The target was the CheW protein from Leptonema illini (the sequence may be one domain of it).

Target sequence: MNEIQTNLENSEDRQFLVFSAGQETFGIDLLHVREILEPRNMSAVPLTPQFVRGILNLRGEVIPVIDLSQRFWNRPPDSRRRPVIIIIEEQSESGPVALGLYVEGVNEVLTIHPSKIEAAPSFGASVRTDFIEGLAPTIEGHFLIILKLASVLDLNELSEWMVKETENASA

Starting binder sequence: GKSVKELIKELAKELKEFIEKKEKGEVSKEEQEKFLKDFREKGKVILKAYKKNKKNIDFDDPDFIAALFEFFKLYVIFLYLLQNQ

Modelled complex:
Amino acid sequence: MNEIQTNLENSEDRQFLVFSAGQETFGIDLLHVREILEPRNMSAVPLTPQFVRGILNLRGEVIPVIDLSQRFWNRPPDSRRRPVIIIIEEQSESGPVALGLYVEGVNEVLTIHPSKIEAAPSFGASVRTDFIEGLAPTIEGHFLIILKLASVLDLNELSEWMVKETENASA
Amino acid sequence: GKSVKELIKELAKELKEFIEKKEKGEVSKEEQEKFLKDFREKGKVILKAYKKNKKNIDFDDPDFIAALFEFFKLYVIFLYLLQNQ
Repeated sequence: MNEIQTNLENSEDRQFLVFSAGQETFGIDLLHVREILEPRNMSAVPLTPQFVRGILNLRGEVIPVIDLSQRFWNRPPDSRRRPVIIIIEEQSESGPVALGLYVEGVNEVLTIHPSKIEAAPSFGASVRTDFIEGLAPTIEGHFLIILKLASVLDLNELSEWMVKETENASA
Repeated sequence: GKSVKELIKELAKELKEFIEKKEKGEVSKEEQEKFLKDFREKGKVILKAYKKNKKNIDFDDPDFIAALFEFFKLYVIFLYLLQNQ
């Protein structure tokens, strides 16, 4: 083996699945990615926010799906693009738990050294800075927005939603 | 006191238990109303704890992220079951 493989052999390097939403390019740590699905029918769940596209059944597992265009900008995804669903997974004490992200396309996997990841700017970002773990430069002066997973489900918004919608459901 | 993460995990456990009973047809109308009232009050407690302690939360903690995902999944399932009563 030679120097061509150095980035893949560096234990500090991170691999990111690169995907598109709006006019931005995002990255999510490949370690969180379970699989990528072509769009499929989902069951709508009334009384959920517009960013909840619905639930899907994947081999007996019920997975809620979040529409990232709705989540970030309160706008539907561009219908001219070929959307995909990224299934992400986290390990909990009771086993793995999965969430679907409906995005406007998947591009590639990039390997990035942590030293190249910069802090989000304090203002002027096209998405709220609380969604941003960091920025990594890509070819030709563009940036990859590394997504902060905890911010996809903002606890403040979720808590307010649960209070409001359970009142409606009990009616 | 209990951390935000602990509060979320406890509420998720209660929600999971309620869902299981409801799927078995073991929840009366009165029990459901009581659960919803209690659930809303616990939601308010979590919101208050979050706003008070937001600066001290490790949002990169995988266990915290998993707790959020699990709670969200269970809550969406819960709403689905309520609509199909």

All structures and effects on binding here are computed estimates that no experiment has tested.

## Step 1: positions 40 and 69

With glutamate in place of Arg40 and leucine in place of Phe69, the binder scored below the starting design, which remained the current lead. In the binder's second helix, Arg40 had hydrogen-bonded to the backbone of target Thr166. Glutamate lost that bond and put a negative charge near target Glu167. In the third helix, the smaller Leu69 no longer reached target Ile88. Either substitution could have been costly.

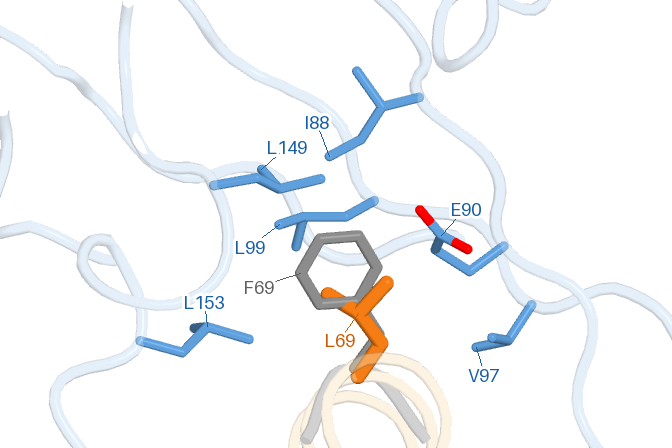
Leucine in place of Phe69 near target Ile88, Val97 and Leu99, with the old side chain gray, the new one orange and target residues blue. Each close-up shows one of several predicted models, with close polar atoms joined by dashes; the text counts only contacts that most of the models share.

## Step 2: positions 69, 73 and 80

Leucine in place of both Phe69 and Lys73, with histidine in place of Tyr80, left the modelled interface about as good as before, and the current lead stayed. Leu69 again fell short of target Ile88, while Leu73 added target Val62 to its contact with Pro64. His80 lay against target Val45 and Ile55, as tyrosine had. Leu69 thus seemed tolerable, casting suspicion on Glu40 in step 1.

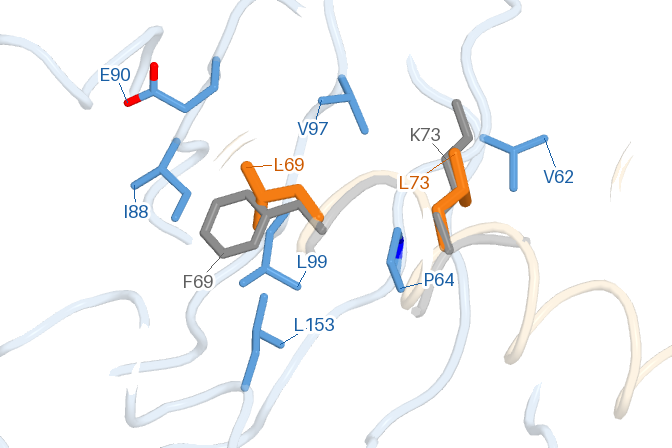
Leucine in place of Phe69 and Lys73, with target Val62, Pro64 and Ile88.

## Step 3: positions 40, 64 and 66

A variant with glutamine in place of Arg40, valine in place of Phe64 and tryptophan in place of Ala66 underperformed in silico and was dropped. Gln40 retained only target Thr166, without the hydrogen bond, and neither residue at 64 made steady contact. Trp66 reached target His32, Ile88 and Leu149, but binder Ile65 and Phe69 lost contacts, so its bulk may have crowded them.

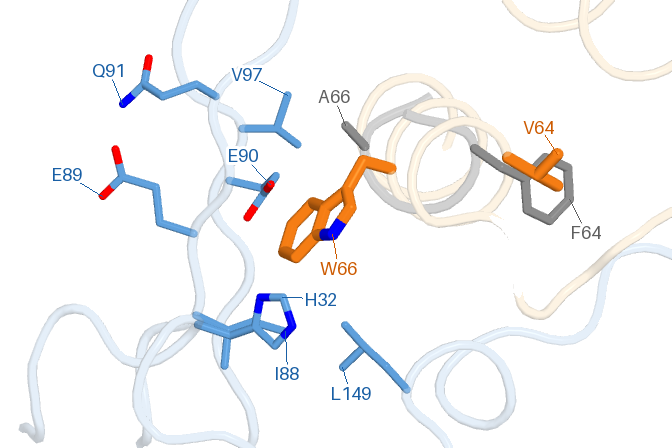
Tryptophan in place of Ala66 and valine in place of Phe64, with target His32, Ile88 and Leu149.

## Step 4: positions 63, 73 and 80

Serine in place of Asp63, phenylalanine in place of Lys73 and asparagine in place of Tyr80 made the binder less likely to bind, by the model, and none was kept. Ser63 removed a like-charge pairing with target Glu93, and Phe73 still met target Pro64. The small, polar Asn80 lost target Ile55, suggesting that a ring covered this hydrophobic spot better.

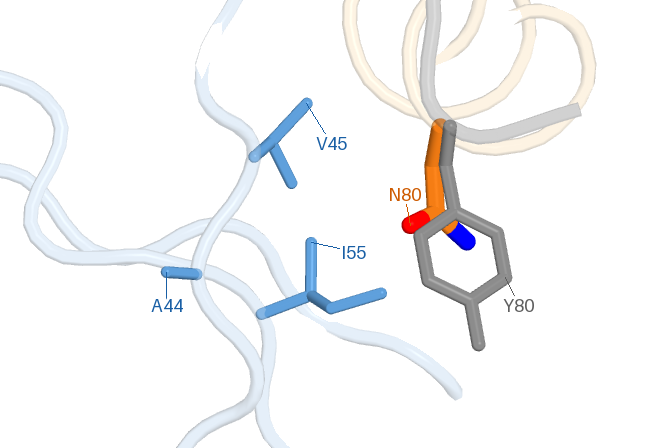
Asparagine in place of Tyr80, with target Val45 and Ile55.

## Step 5: positions 60 and 69

With glutamate in place of Asp60 and arginine in place of Phe69, the design scored above the start and became the current lead. Glu60, in a binder loop, only grazed target Lys148. Arg69 gave up much of phenylalanine's hydrophobic packing, but stayed against target Leu153 and hydrogen-bonded to the backbone of Leu149. Its long chain and polar tip may have suited a greasy site with an available backbone carbonyl.

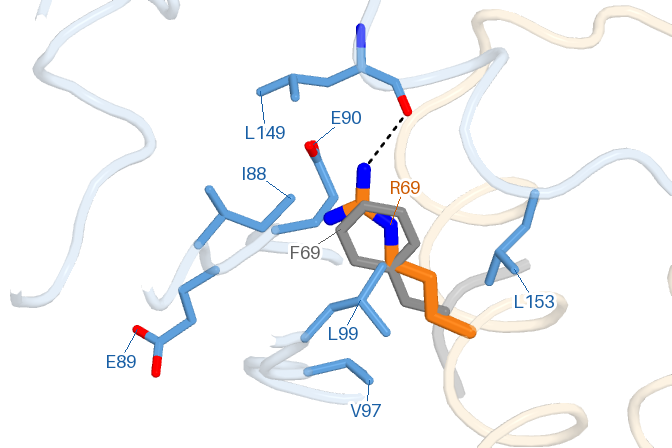
Arginine in place of Phe69, with target Leu149 and Leu153.

## Step 6: positions 47 and 69

Alanine in place of Leu47 and phenylalanine in place of Arg69 scored level with the current lead and were not adopted. Ala47 lost target Glu160 and only brushed Ser159. Phe69 traded the backbone bond for its former packing on target Ile88, Val97 and Leu99, so either residue appeared workable there.

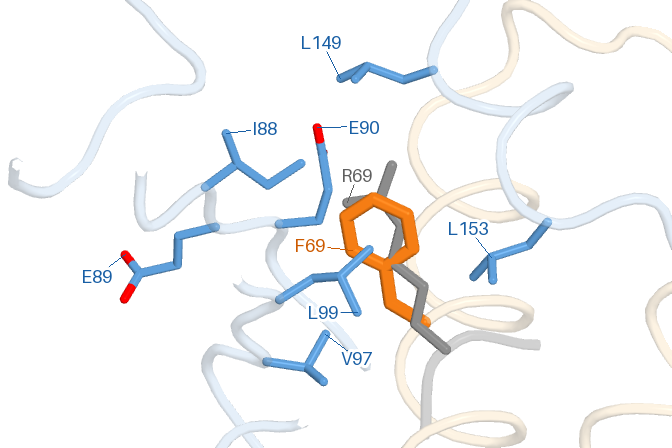
Phenylalanine in place of Arg69, with target Ile88, Val97 and Leu99.

## Step 7: positions 40 and 69

The modelled interface deteriorated sharply with threonine in place of Arg40 and lysine in place of Arg69, and both were discarded. Thr40 hydrogen-bonded to target Thr166, and Lys69 formed a salt bridge with target Glu90. However, the bond to target Leu149 vanished, and binder Phe64 and Leu68 lost contacts with target leucines. The new polar interactions apparently could not compensate.

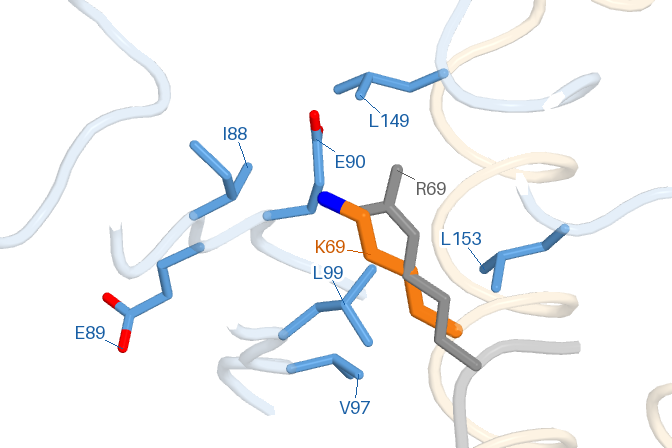
Lysine in place of Arg69, with target Glu90, Leu149 and Leu153.

## Step 8: positions 39, 47 and 60

Tyrosine in place of Phe39, arginine in place of Leu47 and alanine in place of Glu60 made no clear difference in silico, so the current lead stood. Tyr39 kept target Met162, and Arg47 kept target Ser159 and Glu160. Ala60 made no steady contact, hinting that Glu60's light touch on target Lys148 mattered little.

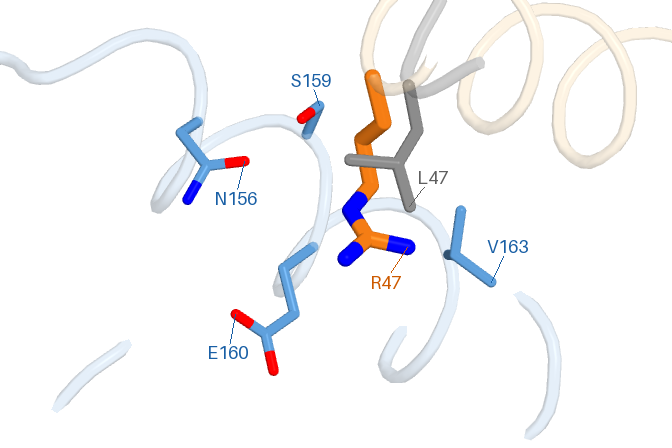
Arginine in place of Leu47, with target Ser159 and Glu160.

## Step 9: positions 60, 69 and 70

A design with serine in place of Glu60, phenylalanine in place of Arg69 and arginine in place of Glu70 was about as likely to bind, by the model, and was set aside. Ser60 had no steady partner, and Phe69 again exchanged the backbone bond for packing. Arg70 added hydrogen bonds to target Ser92 and the Gly95 backbone, without a net gain for the combination.

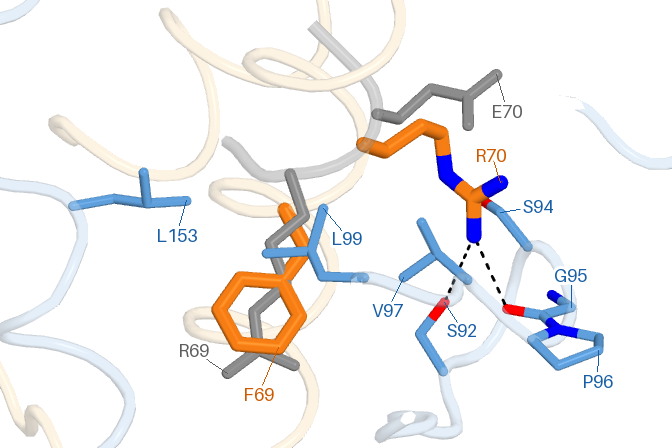
Phenylalanine in place of Arg69 and arginine in place of Glu70, with target Ser92, Gly95 and Leu99.

## Step 10: positions 68, 77 and 83

Isoleucine in place of Leu68, serine in place of Ile77 and valine in place of Gln83 scored below the current lead and were rejected. Leu68 had nestled against target Leu153, Leu155 and Leu158, whereas isoleucine, which branches nearer the backbone, reached only Leu153. Ser77 nearly lost target Val62, while Val83 kept target Pro46. Thinner hydrophobic packing was the likely cost.

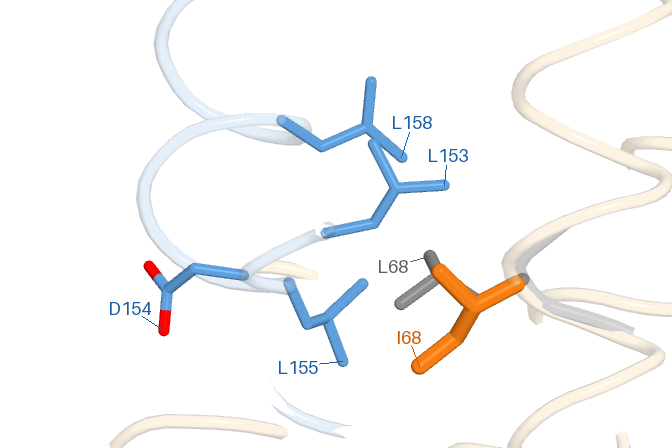
Isoleucine in place of Leu68, with target Leu153, Leu155 and Leu158.

## Step 11: positions 50, 59 and 83

With histidine in place of Tyr50, valine in place of Phe59 and glutamate in place of Gln83, the binder matched the current lead in silico without replacing it. Each position kept its target partners: Leu155 and Asn156 for His50, a faint touch on Ala150 for Val59, and Pro46 for Glu83.

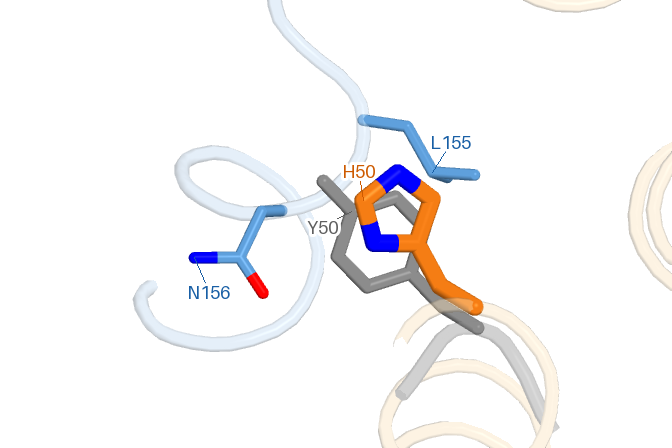
Histidine in place of Tyr50, with target Leu155 and Asn156.

## Step 12: positions 33, 63 and 70

Glutamine in place of Glu33, glutamate in place of Asp63 and arginine in place of Glu70 improved the modelled interface, giving a new current lead. Position 33 still had no steady contact. The longer Glu63 reached target Ser92 and hydrogen-bonded to the Glu93 backbone, despite the persisting like charge. Arg70 bonded to the backbone of target Gly95 and Pro96, and binder Lys73 gained a bond to that of target Val62. These bonds plausibly helped together, though Arg70 had brought no overall gain in step 9.

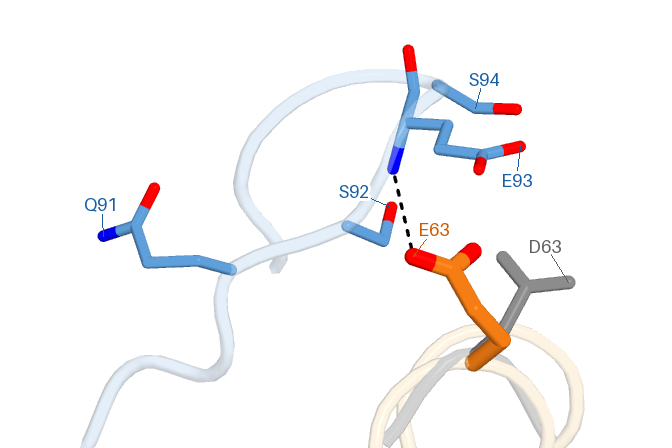
Glutamate in place of Asp63, with target Ser92 and Glu93.

## Step 13: positions 65, 72 and 73

Asparagine in place of Ile65, isoleucine in place of Phe72 and tryptophan in place of Lys73 scored far below the current lead, which was retained. The model could not place this binder reliably, leaving its contacts unknown. Phe72 had filled a hydrophobic pocket lined by target Val52, Pro64, Ile66, Leu99, Leu153, Leu158 and Trp161. Losing that ring was a plausible cause, though Ile65's packing on target Ala150 and Lys73's hydrogen bond were also at stake.

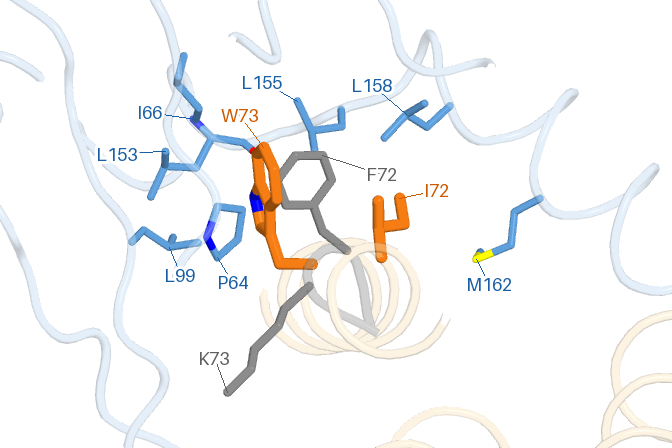
Isoleucine in place of Phe72 and tryptophan in place of Lys73, with target Pro64, Ile66 and Leu158.

## Step 14: positions 40 and 71

Histidine in place of Arg40 and tryptophan in place of Phe71 left the modelled interface roughly even, and the current lead held. His40 swapped arginine's hydrogen bond to target Ser170 for bonds to Thr166 and the Val163 backbone. Trp71, although larger, still touched only target Met162.

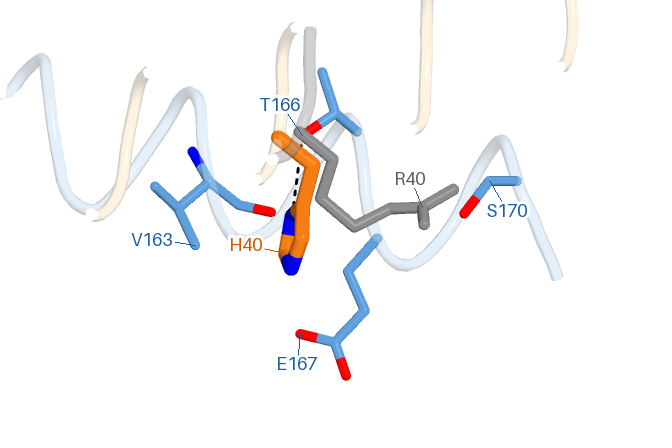
Histidine in place of Arg40, with target Val163, Thr166 and Ser170.

## Step 15: positions 68, 73 and 83

With methionine in place of Leu68, leucine in place of Lys73 and aspartate in place of Gln83, the binder underperformed heavily in silico and was abandoned. Met68 lost target Leu153 and Leu158, Leu73 could not bond to target Val62, and binder Arg69 lost its bond to target Leu149. Asp83 kept target Pro46. Leu73 had been tolerated in step 2, so position 68 again looked sensitive, although it was never changed alone.

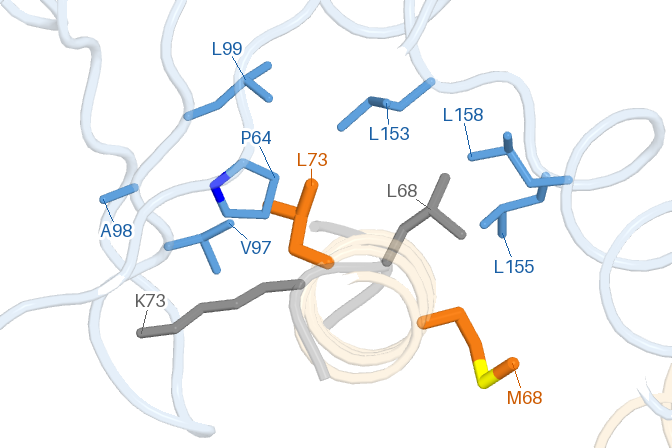
Methionine in place of Leu68 and leucine in place of Lys73, with target Pro64, Leu153 and Leu158.

## Step 16: positions 40, 71 and 75

Histidine in place of Arg40, leucine in place of Phe71 and phenylalanine in place of Tyr75 outperformed the current lead in silico and were carried forward. His40 bonded as in step 14, and Leu71 kept target Met162. Phe75, lacking tyrosine's hydroxyl, extended its packing from target Trp161 and Met162 to Glu165 and Thr166. Since His40 had also appeared in a neutral step, the substitutions at 71 and 75 may have let the binder settle better against this target helix.

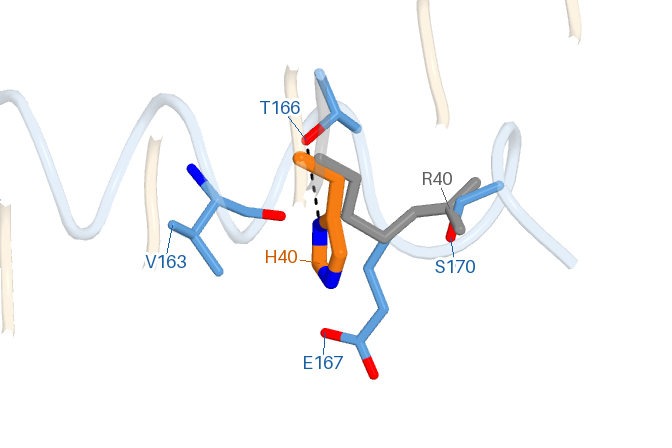
Histidine in place of Arg40, with target Val163, Thr166 and Glu167.

## Step 17: positions 72, 73 and 75

Methionine in place of Phe72, arginine in place of Lys73 and leucine in place of Phe75 left the binder far less likely to bind, by the model, and none was retained. No reliable placement emerged, so the new contacts were unknown. Both rings had lain against target Trp161, and aliphatic side chains may have filled their space poorly, though Arg73 could also have contributed.

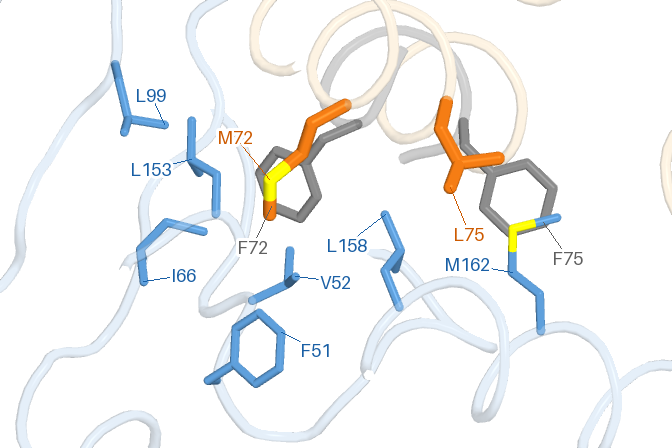
Methionine in place of Phe72 and leucine in place of Phe75, with target Val52, Leu153 and Met162.

## What the predictions favored

The best design came from step 16 and scored far above the start, with a confidently modelled interface. It carried the substitutions Gln33, His40, Glu60, Glu63, Arg69, Arg70, Leu71 and Phe75.

Final binder sequence: GKSVKELIKELAKELKEFIEKKEKGEVSKEEQQKFLKDFHEKGKVILKAYKKNKKNIDFEDPEFIAALRRLFKLFVIFLYLLQNQ

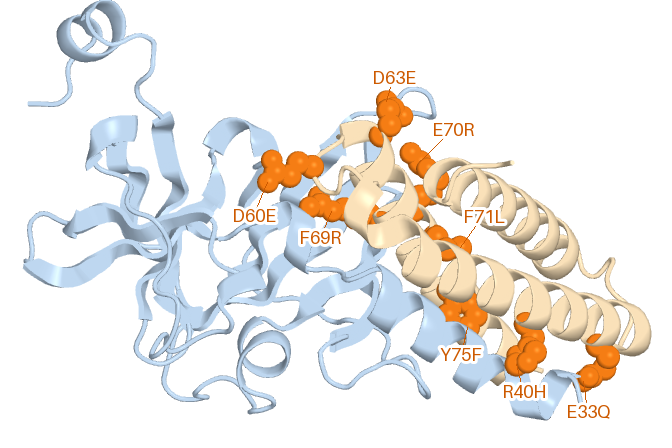
The final complex, with the target pale blue, the binder pale orange and side chains that differ from the start as orange spheres.

Substitutions always came in groups, so preferences at single positions were inferences. The predictions favored a hydrophobic core on the binder's third helix: Phe72 in the target's pocket, Leu68 against target Leu153, Leu155 and Leu158, and Phe75 beside target Trp161. Ile77 and a ring at 80 extended that packing to target Val62, Val45 and Ile55.

Around this core, the model favored side chains able to hydrogen-bond to the target's backbone, namely His40, Glu63, Arg69, Arg70 and Lys73, although phenylalanine also served at 69. Binder positions 47, 50, 59 and 60 appeared permissive. The predictions argued against replacing Phe72 or Leu68 and, less firmly, against an acid at 40 near target Glu167, bulk at 66, lysine at 69 and small polar residues at 77 or 80.